The target is a hydrogenase maturation protease from a Gammaproteobacteria bacterium. Its site is a largely helical surface: Ala43, Leu46, Thr96, Ala97, Val100, Ala103 and Leu104 form a mostly nonpolar patch, with the acidic Asp93 at one end and Asp106 at the other.

Target sequence: MKRVICLGSYQGNDVVAWRLADALQRGAEQRGDFEVLRCASPAQMLSLCAGTTALIVIDATPDLPPGCVRRVSEAELAGRPDCYPGCSSHGVDLLTALGVARALGDLPTRFAILGLGVGDGEPEQLVRHSLPAVLAELEKI

The starting design is a 72-residue minibinder that meets the site with two helices.

Starting sequence: MDEFDKLIQEEKSFVREEMEEIIKFVEDAQKGGDKEELKKEAREALADLLEELQELDKLEEELKKAKKKKKQ

Every structure and outcome here is a computed prediction, not a laboratory measurement. Each variant mutates the binder and is compared with the reference, the best design up to that point.

## Variant 1

Q: What happens on changing lysine 6 to arginine, leucine 46 to phenylalanine and lysine 65 to alanine?

A: The combination is predicted to be highly deleterious, and no reliable binding arrangement emerges. Neither lysine has a lasting target contact in the reference, whereas binder Leu46 rests against target Val100 and Leu104. The bulkier ring is therefore the likeliest culprit, though it is not tested alone.

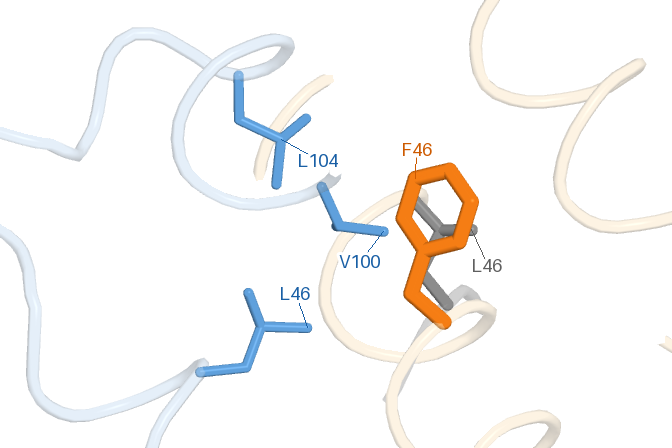
Leucine 46 to phenylalanine near target Leu46, Val100 and Leu104, with the old side chain gray, the new one orange and target residues blue. These views use one predicted model apiece and draw its polar contacts as dashes; the discussion ignores those that don't recur across predictions.

## Variant 2

Q: What about isoleucine 23 to threonine, leucine 46 to isoleucine, leucine 50 to phenylalanine and glutamine 54 to leucine?

A: Predicted affinity falls. Binder Thr23 only brushes target Ala103, Ile46 no longer reaches target Leu104, and Phe50 trades target Thr96 for Leu46. The nonpolar side chain of binder Leu54 cannot replace glutamine's hydrogen bond to the target's Ala43 backbone.

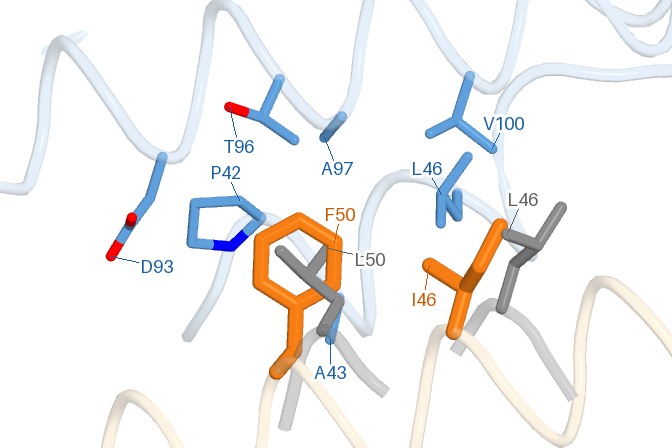
Leucine 50 to phenylalanine and leucine 46 to isoleucine, near target Ala43, Ala97 and Val100.

## Variant 3

Q: How does the binder take isoleucine 23 to valine, alanine 47 to leucine and leucine 50 to phenylalanine?

A: The modelled interface deteriorates. Binder Leu47 and Phe50 both press against target Ala43, but the binder shifts, losing its hydrogen bond there and its Leu46 contact with target Leu104. The added bulk may be displacing the second helix.

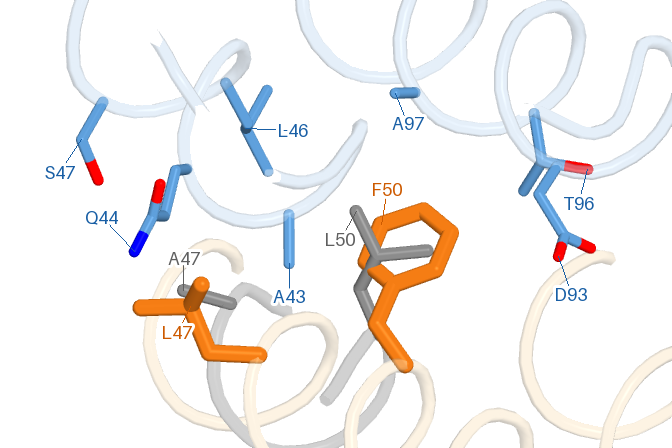
Leucine 50 to phenylalanine and alanine 47 to leucine, near target Ala43, Thr96 and Ala97.

## Variant 4

Q: What follows from methionine 19 to tryptophan, valine 26 to isoleucine, glutamine 54 to tyrosine and aspartate 57 to lysine?

A: These are predicted to be severely damaging, leaving no dependable model of the complex. Lysine removes a like-charge pairing with target Asp93, but the large aromatics may crowd the interface, and tyrosine replaces the glutamine that bonds to target Ala43.

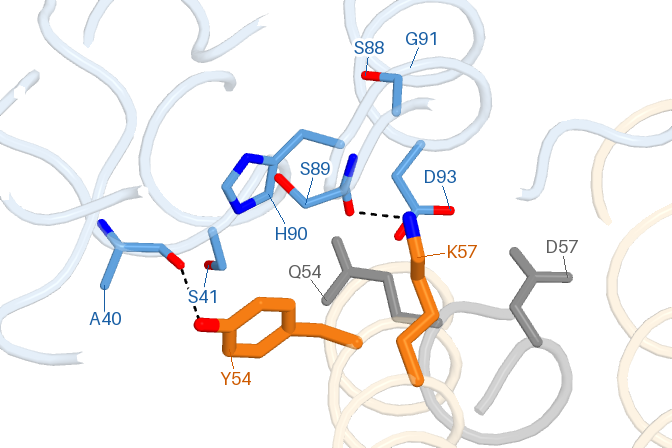
Glutamine 54 to tyrosine and aspartate 57 to lysine, near target Ser41, Ser89 and Asp93.

## Variant 5

Q: What comes of glutamate 52 to arginine, glutamine 54 to glutamate, aspartate 57 to histidine and lysine 64 to arginine?

A: The set is predicted to be beneficial and becomes the reference. Binder His57 hydrogen-bonds to target Asp93, where aspartate placed one negative charge beside another. That plausibly helps, although the mutations arrive together. Binder Glu54 keeps the Ala43 backbone bond despite bringing its own negative charge near Asp93. Neither new arginine holds a target contact.

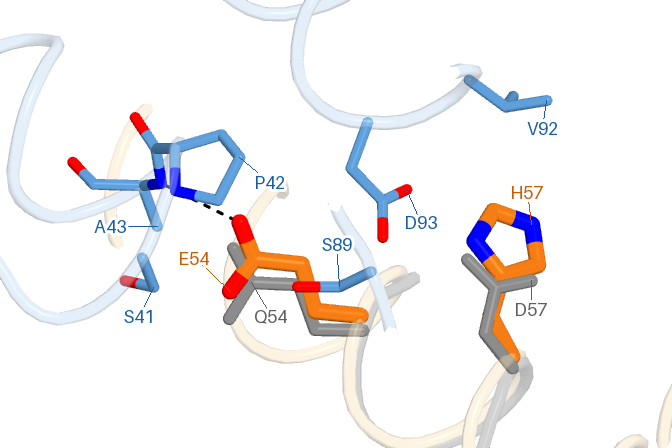
Glutamine 54 to glutamate and aspartate 57 to histidine, near target Ala43 and Asp93.

## Variant 6

Q: What about glutamate 27 to tryptophan, glutamine 30 to asparagine, arginine 43 to leucine and leucine 46 to phenylalanine?

A: Predicted affinity drops steeply, and the binder cannot be placed with confidence. Leucine cannot form the salt bridge that binder Arg43 makes with target Asp106, and phenylalanine again replaces the leucine lying against target Val100 and Leu104. Either could contribute.

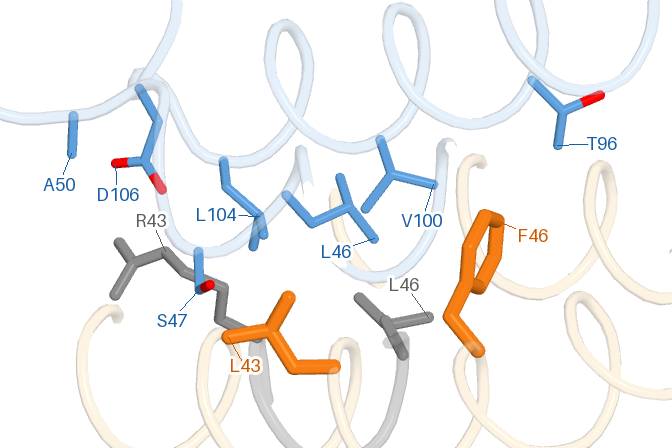
Leucine 46 to phenylalanine and arginine 43 to leucine, near target Val100, Leu104 and Asp106.

## Variant 7

Q: What happens with leucine 50 to methionine, plus lysines 65, 68 and 69 to alanine?

A: The result is predicted to be neutral, so the reference stays. Binder Met50 keeps target Ala43, Thr96 and Ala97, exchanging Pro42 for Leu46 and Asp93. A flexible nonpolar chain of similar size seems to fit. Positions 65, 68 and 69 have no steady hold on the target either way.

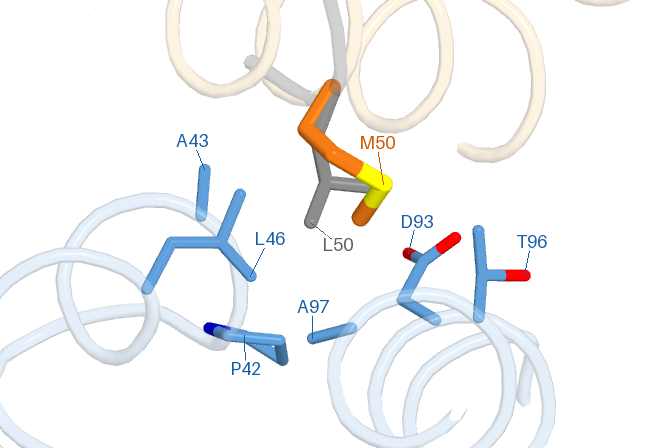
Leucine 50 to methionine, near target Ala43, Thr96 and Ala97.

## Variant 8

Q: How do valine 26 to glutamine, arginine 43 to isoleucine and glutamate 54 to methionine fare?

A: They are predicted to be strongly deleterious, with no trustworthy placement. Each alters a reference interaction: binder Val26's nonpolar contact with target Leu104, Arg43's salt bridge to target Asp106, and Glu54's bond to the target backbone.

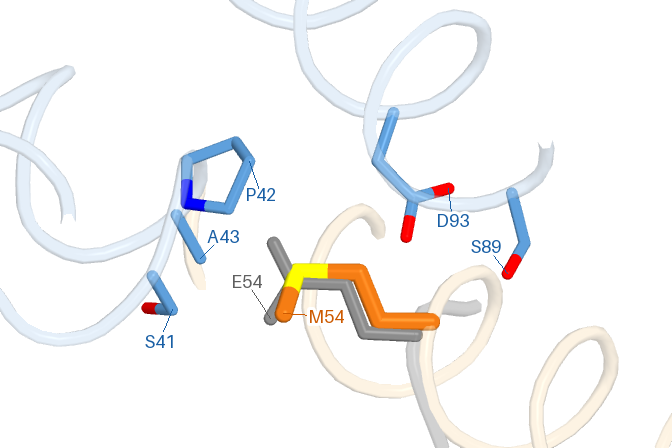
Glutamate 54 to methionine, near target Ala43 and Asp93.

## Variant 9

Q: What about isoleucine 23 to histidine, lysine 39 to arginine, and glutamates 51 and 54 to arginine?

A: The modelled interface deteriorates badly, and no arrangement is convincing. Positive charge might seem to suit target Asp93, but binder Glu54's bond to target Ala43 and Lys39's grip on target Leu104 and Asp106 may depend on side-chain shape too.

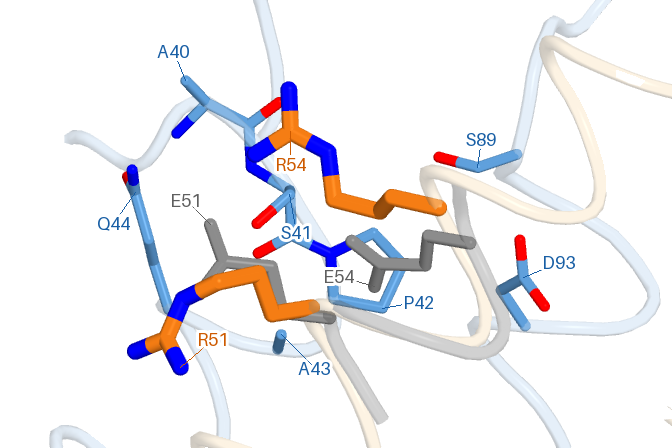
Glutamates 54 and 51 to arginine near target Ala43 and Asp93, with the variant overlaid on the reference pose.

## Variant 10

Q: What follows from arginine 43 to leucine, alanine 47 to valine, leucine 50 to methionine and glutamate 54 to lysine?

A: Predicted affinity falls sharply, with the binder's position left uncertain. Methionine was tolerated in variant 7, so suspicion shifts to the other mutations, particularly those replacing the binder's partners for target Asp106 and the Ala43 backbone.

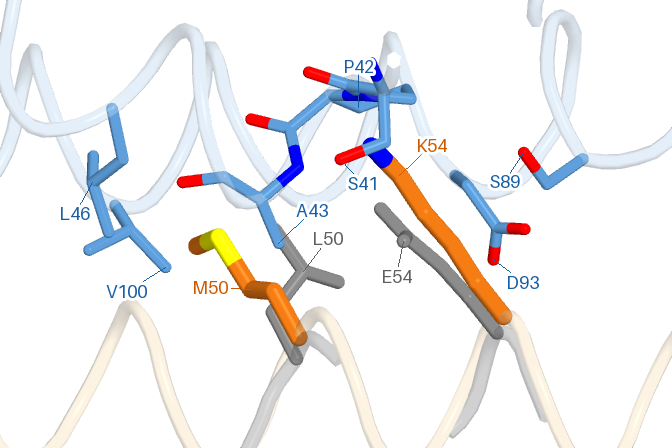
Leucine 50 to methionine and glutamate 54 to lysine near target Ala43 and Asp93, superimposed on the reference pose.

## Variant 11

Q: What comes of methionine 19 to arginine, lysine 39 to threonine and leucine 50 to alanine?

A: This is predicted to be very damaging, and no credible complex forms. Threonine is short and uncharged, a poor substitute opposite target Asp106. Alanine probably leaves a gap where binder Leu50 covers target Pro42, Ala43, Thr96 and Ala97.

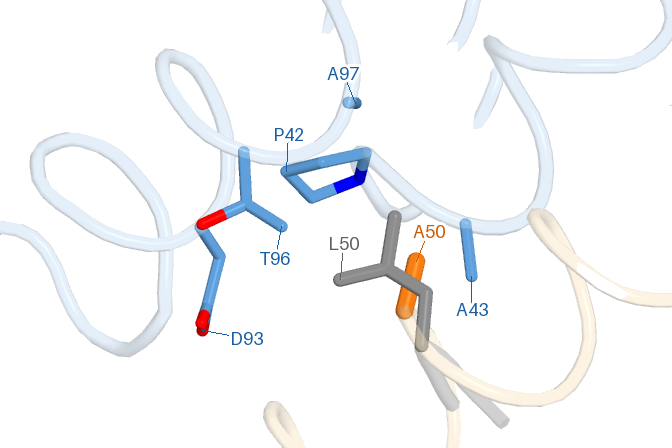
Leucine 50 to alanine near target Ala43, Thr96 and Ala97, overlaid on the reference pose.

## Variant 12

Q: How about methionine 19 to isoleucine, glutamate 27 to leucine, leucine 50 to tyrosine and glutamate 51 to isoleucine?

A: The predicted effect is severely deleterious, without a reliable docking arrangement. Binder positions 19, 27 and 51 only graze the target in the reference, so the large tyrosine at the closely packed position 50 is the leading suspect.

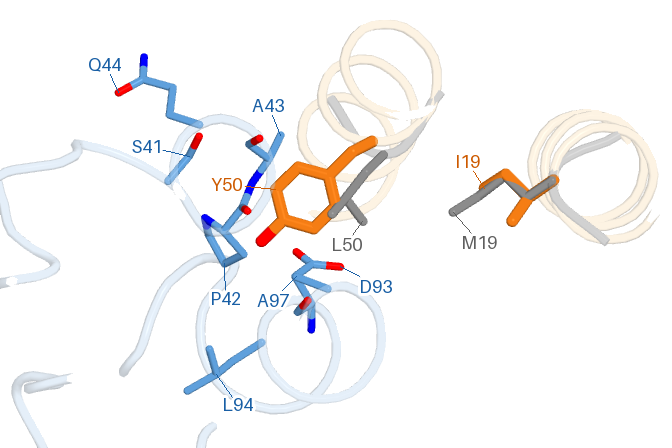
Leucine 50 to tyrosine and methionine 19 to isoleucine near target Ala43, Asp93 and Ala97, superimposed on the reference pose.

## Variant 13

Q: What happens with isoleucine 23 to arginine, leucine 46 to tyrosine, leucine 50 to phenylalanine and glutamate 61 to arginine?

A: The modelled interface deteriorates greatly. Binder Tyr46 hydrogen-bonds to the backbone of target Asp93 and Ala97 but leaves Leu104, while Phe50 slides toward target Ser41. The binder shifts and Glu54 loses its contacts. New salt bridges from the first helix apparently do not compensate.

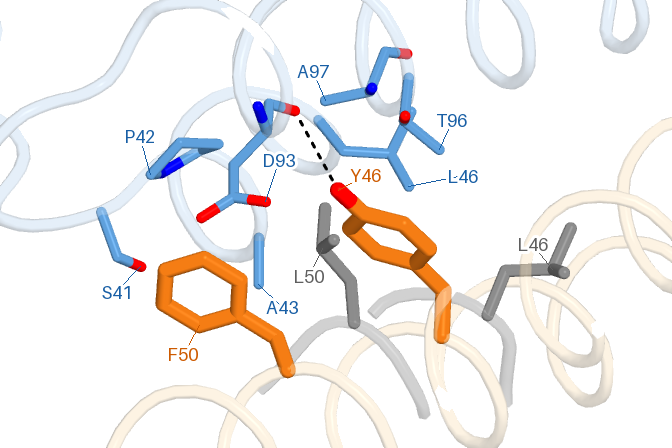
Leucine 46 to tyrosine and leucine 50 to phenylalanine, near target Ala43, Asp93 and Ala97.

## Variant 14

Q: What about glutamine 30 to glycine, leucine 50 to isoleucine, glutamate 51 to alanine and glutamate 54 to lysine?

A: Predicted affinity falls a long way. Binder Ile50, branched closer to its backbone than leucine, misses target Thr96 and Ala97, and Lys54 lacks the Ala43 hydrogen bond. As the binder moves, its Val26 leaves target Leu104 and its His57 loses the bond to target Asp93.

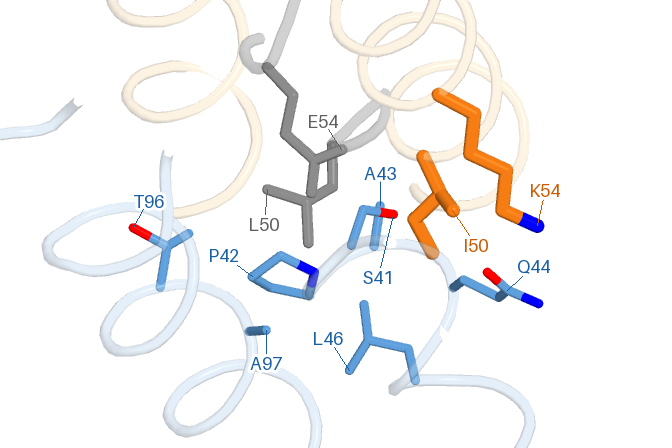
Leucine 50 to isoleucine and glutamate 54 to lysine, near target Ala43, Gln44 and Leu46.

## Variant 15

Q: How do glutamate 27 to lysine, leucine 46 to arginine, glutamate 51 to arginine and histidine 57 to glutamine fare?

A: They are predicted to be highly damaging, and the binding arrangement becomes unreliable. Binder Arg46 would put a charge against nonpolar target Val100 and Leu104, which is probably costly. The histidine that bonds to target Asp93 is also gone.

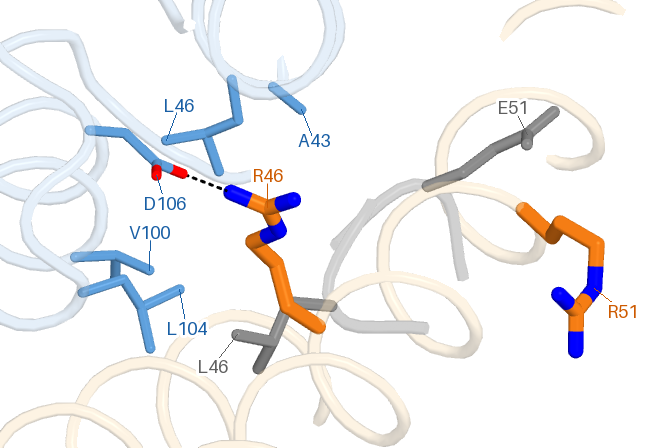
Leucine 46 and glutamate 51 to arginine, near target Ala43, Val100 and Leu104.

## Variant 16

Q: What follows from arginine 16 to phenylalanine, glutamate 27 to arginine and lysine 70 to alanine?

A: These are predicted to be advantageous, and the variant becomes the reference. Binder Phe16 skims target Thr96, Arg27 brushes target Ala103 as glutamate did, and Ala70 makes no lasting contact. Binder Ile23 settles against Ala103, while packing elsewhere with target Leu104 and Pro42 recedes. Such small changes do not clearly explain the gain.

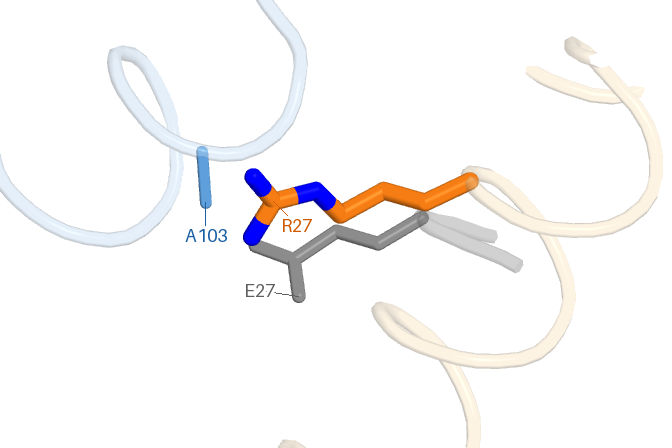
Glutamate 27 to arginine, beside target Ala103.

## Variant 17

Q: What comes of leucine 50 to phenylalanine, glutamate 54 to arginine and glutamate 61 to asparagine?

A: Predicted affinity drops heavily. Binder Arg54 gains a salt bridge to target Asp93 but gives up the Ala43 backbone bond. With Phe50 in place, the binder's Leu46 also loses target Val100, and its His57 loses target Ser89. Matching charges is evidently not enough here.

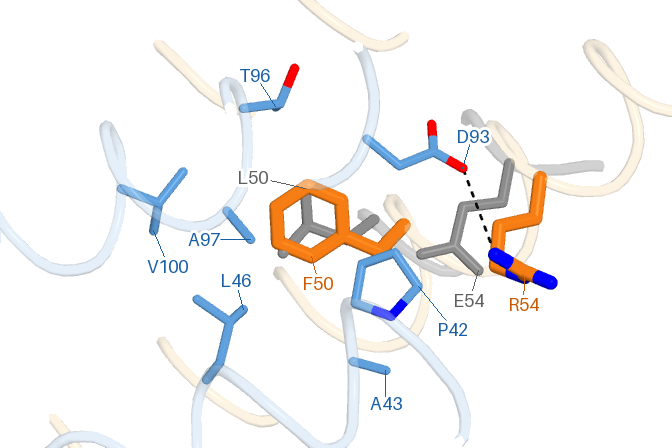
Leucine 50 to phenylalanine and glutamate 54 to arginine, near target Ala43, Asp93 and Val100.

## Variant 18

Q: What about phenylalanine 16 to methionine, isoleucine 23 to phenylalanine, lysine 39 to arginine and glutamate 51 to asparagine?

A: The modelled interface deteriorates markedly. Binder Phe23 keeps target Val100 and Ala103, but Val26 comes away from target Leu104. Although still positive, binder Arg39 makes neither lysine's hydrogen bond to the Leu104 backbone nor its salt bridge to target Asp106, suggesting that geometry matters.

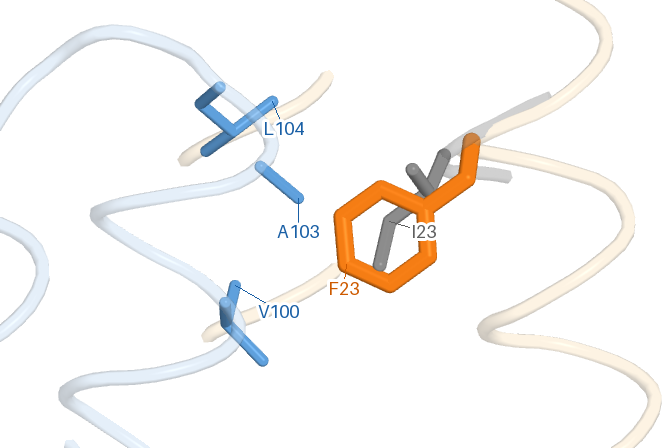
Isoleucine 23 to phenylalanine, near target Val100, Ala103 and Leu104.

## Variant 19

Q: What happens with arginine 27 to glutamate, glutamine 30 to leucine, lysine 39 to serine and glutamate 54 to alanine?

A: The set is predicted to be strongly deleterious. Binder positions 27 and 30 keep their glancing contacts, but Ser39 loses target Leu104 and Asp106, and Ala54 loses the bond to target Ala43. Shortening these side chains probably loosens both ends of the interface.

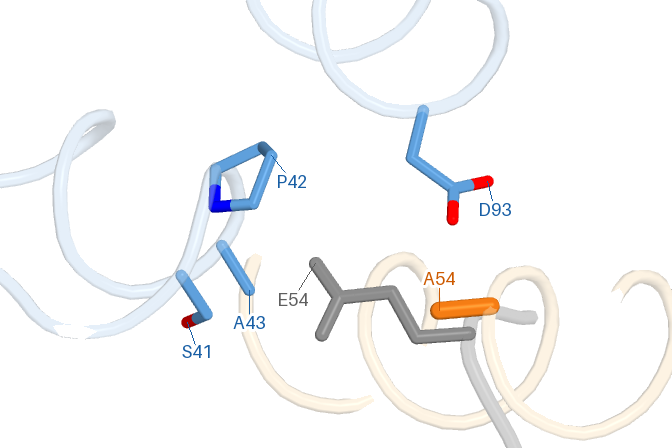
Glutamate 54 to alanine, near target Ala43 and Asp93.

## What this target wants

The best design is variant 16, which carries Arg52, Glu54, His57 and Arg64 from variant 5, plus Phe16, Arg27 and Ala70. It is predicted to be far better than the start, with a confidently modelled interface.

Final sequence: MDEFDKLIQEEKSFVFEEMEEIIKFVRDAQKGGDKEELKKEAREALADLLERLEELHKLEEELRKAKKKAKQ

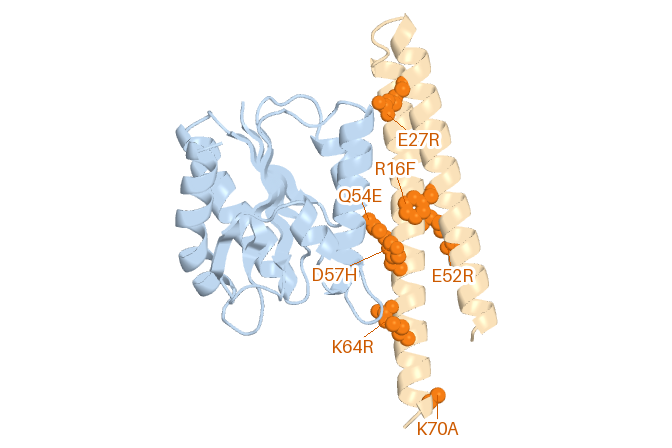
The final complex, with the target pale blue, the binder pale orange and side chains that differ from the start as orange spheres.

Because mutations always come in groups, preferences at single positions are inferences. The predictions favor a core of moderately sized nonpolar side chains. Binder Ile23, Val26 and Leu46 cover target Val100, Ala103 and Leu104, while leucine or methionine at binder position 50 spans target Ala43, Thr96 and Ala97.

They also favor polar anchors at both ends. Binder Lys39 and Arg43 pair with target Asp106, and the lysine also bonds to the Leu104 backbone. Opposite them, glutamate or glutamine at binder position 54 bonds to the target's Ala43 backbone, and His57 engages target Asp93.

The predictions argue against aromatic rings at binder positions 46 and 50, a charge at 46, replacing Lys39 or Arg43, and nonpolar or positive side chains at 54, even when a new salt bridge is on offer.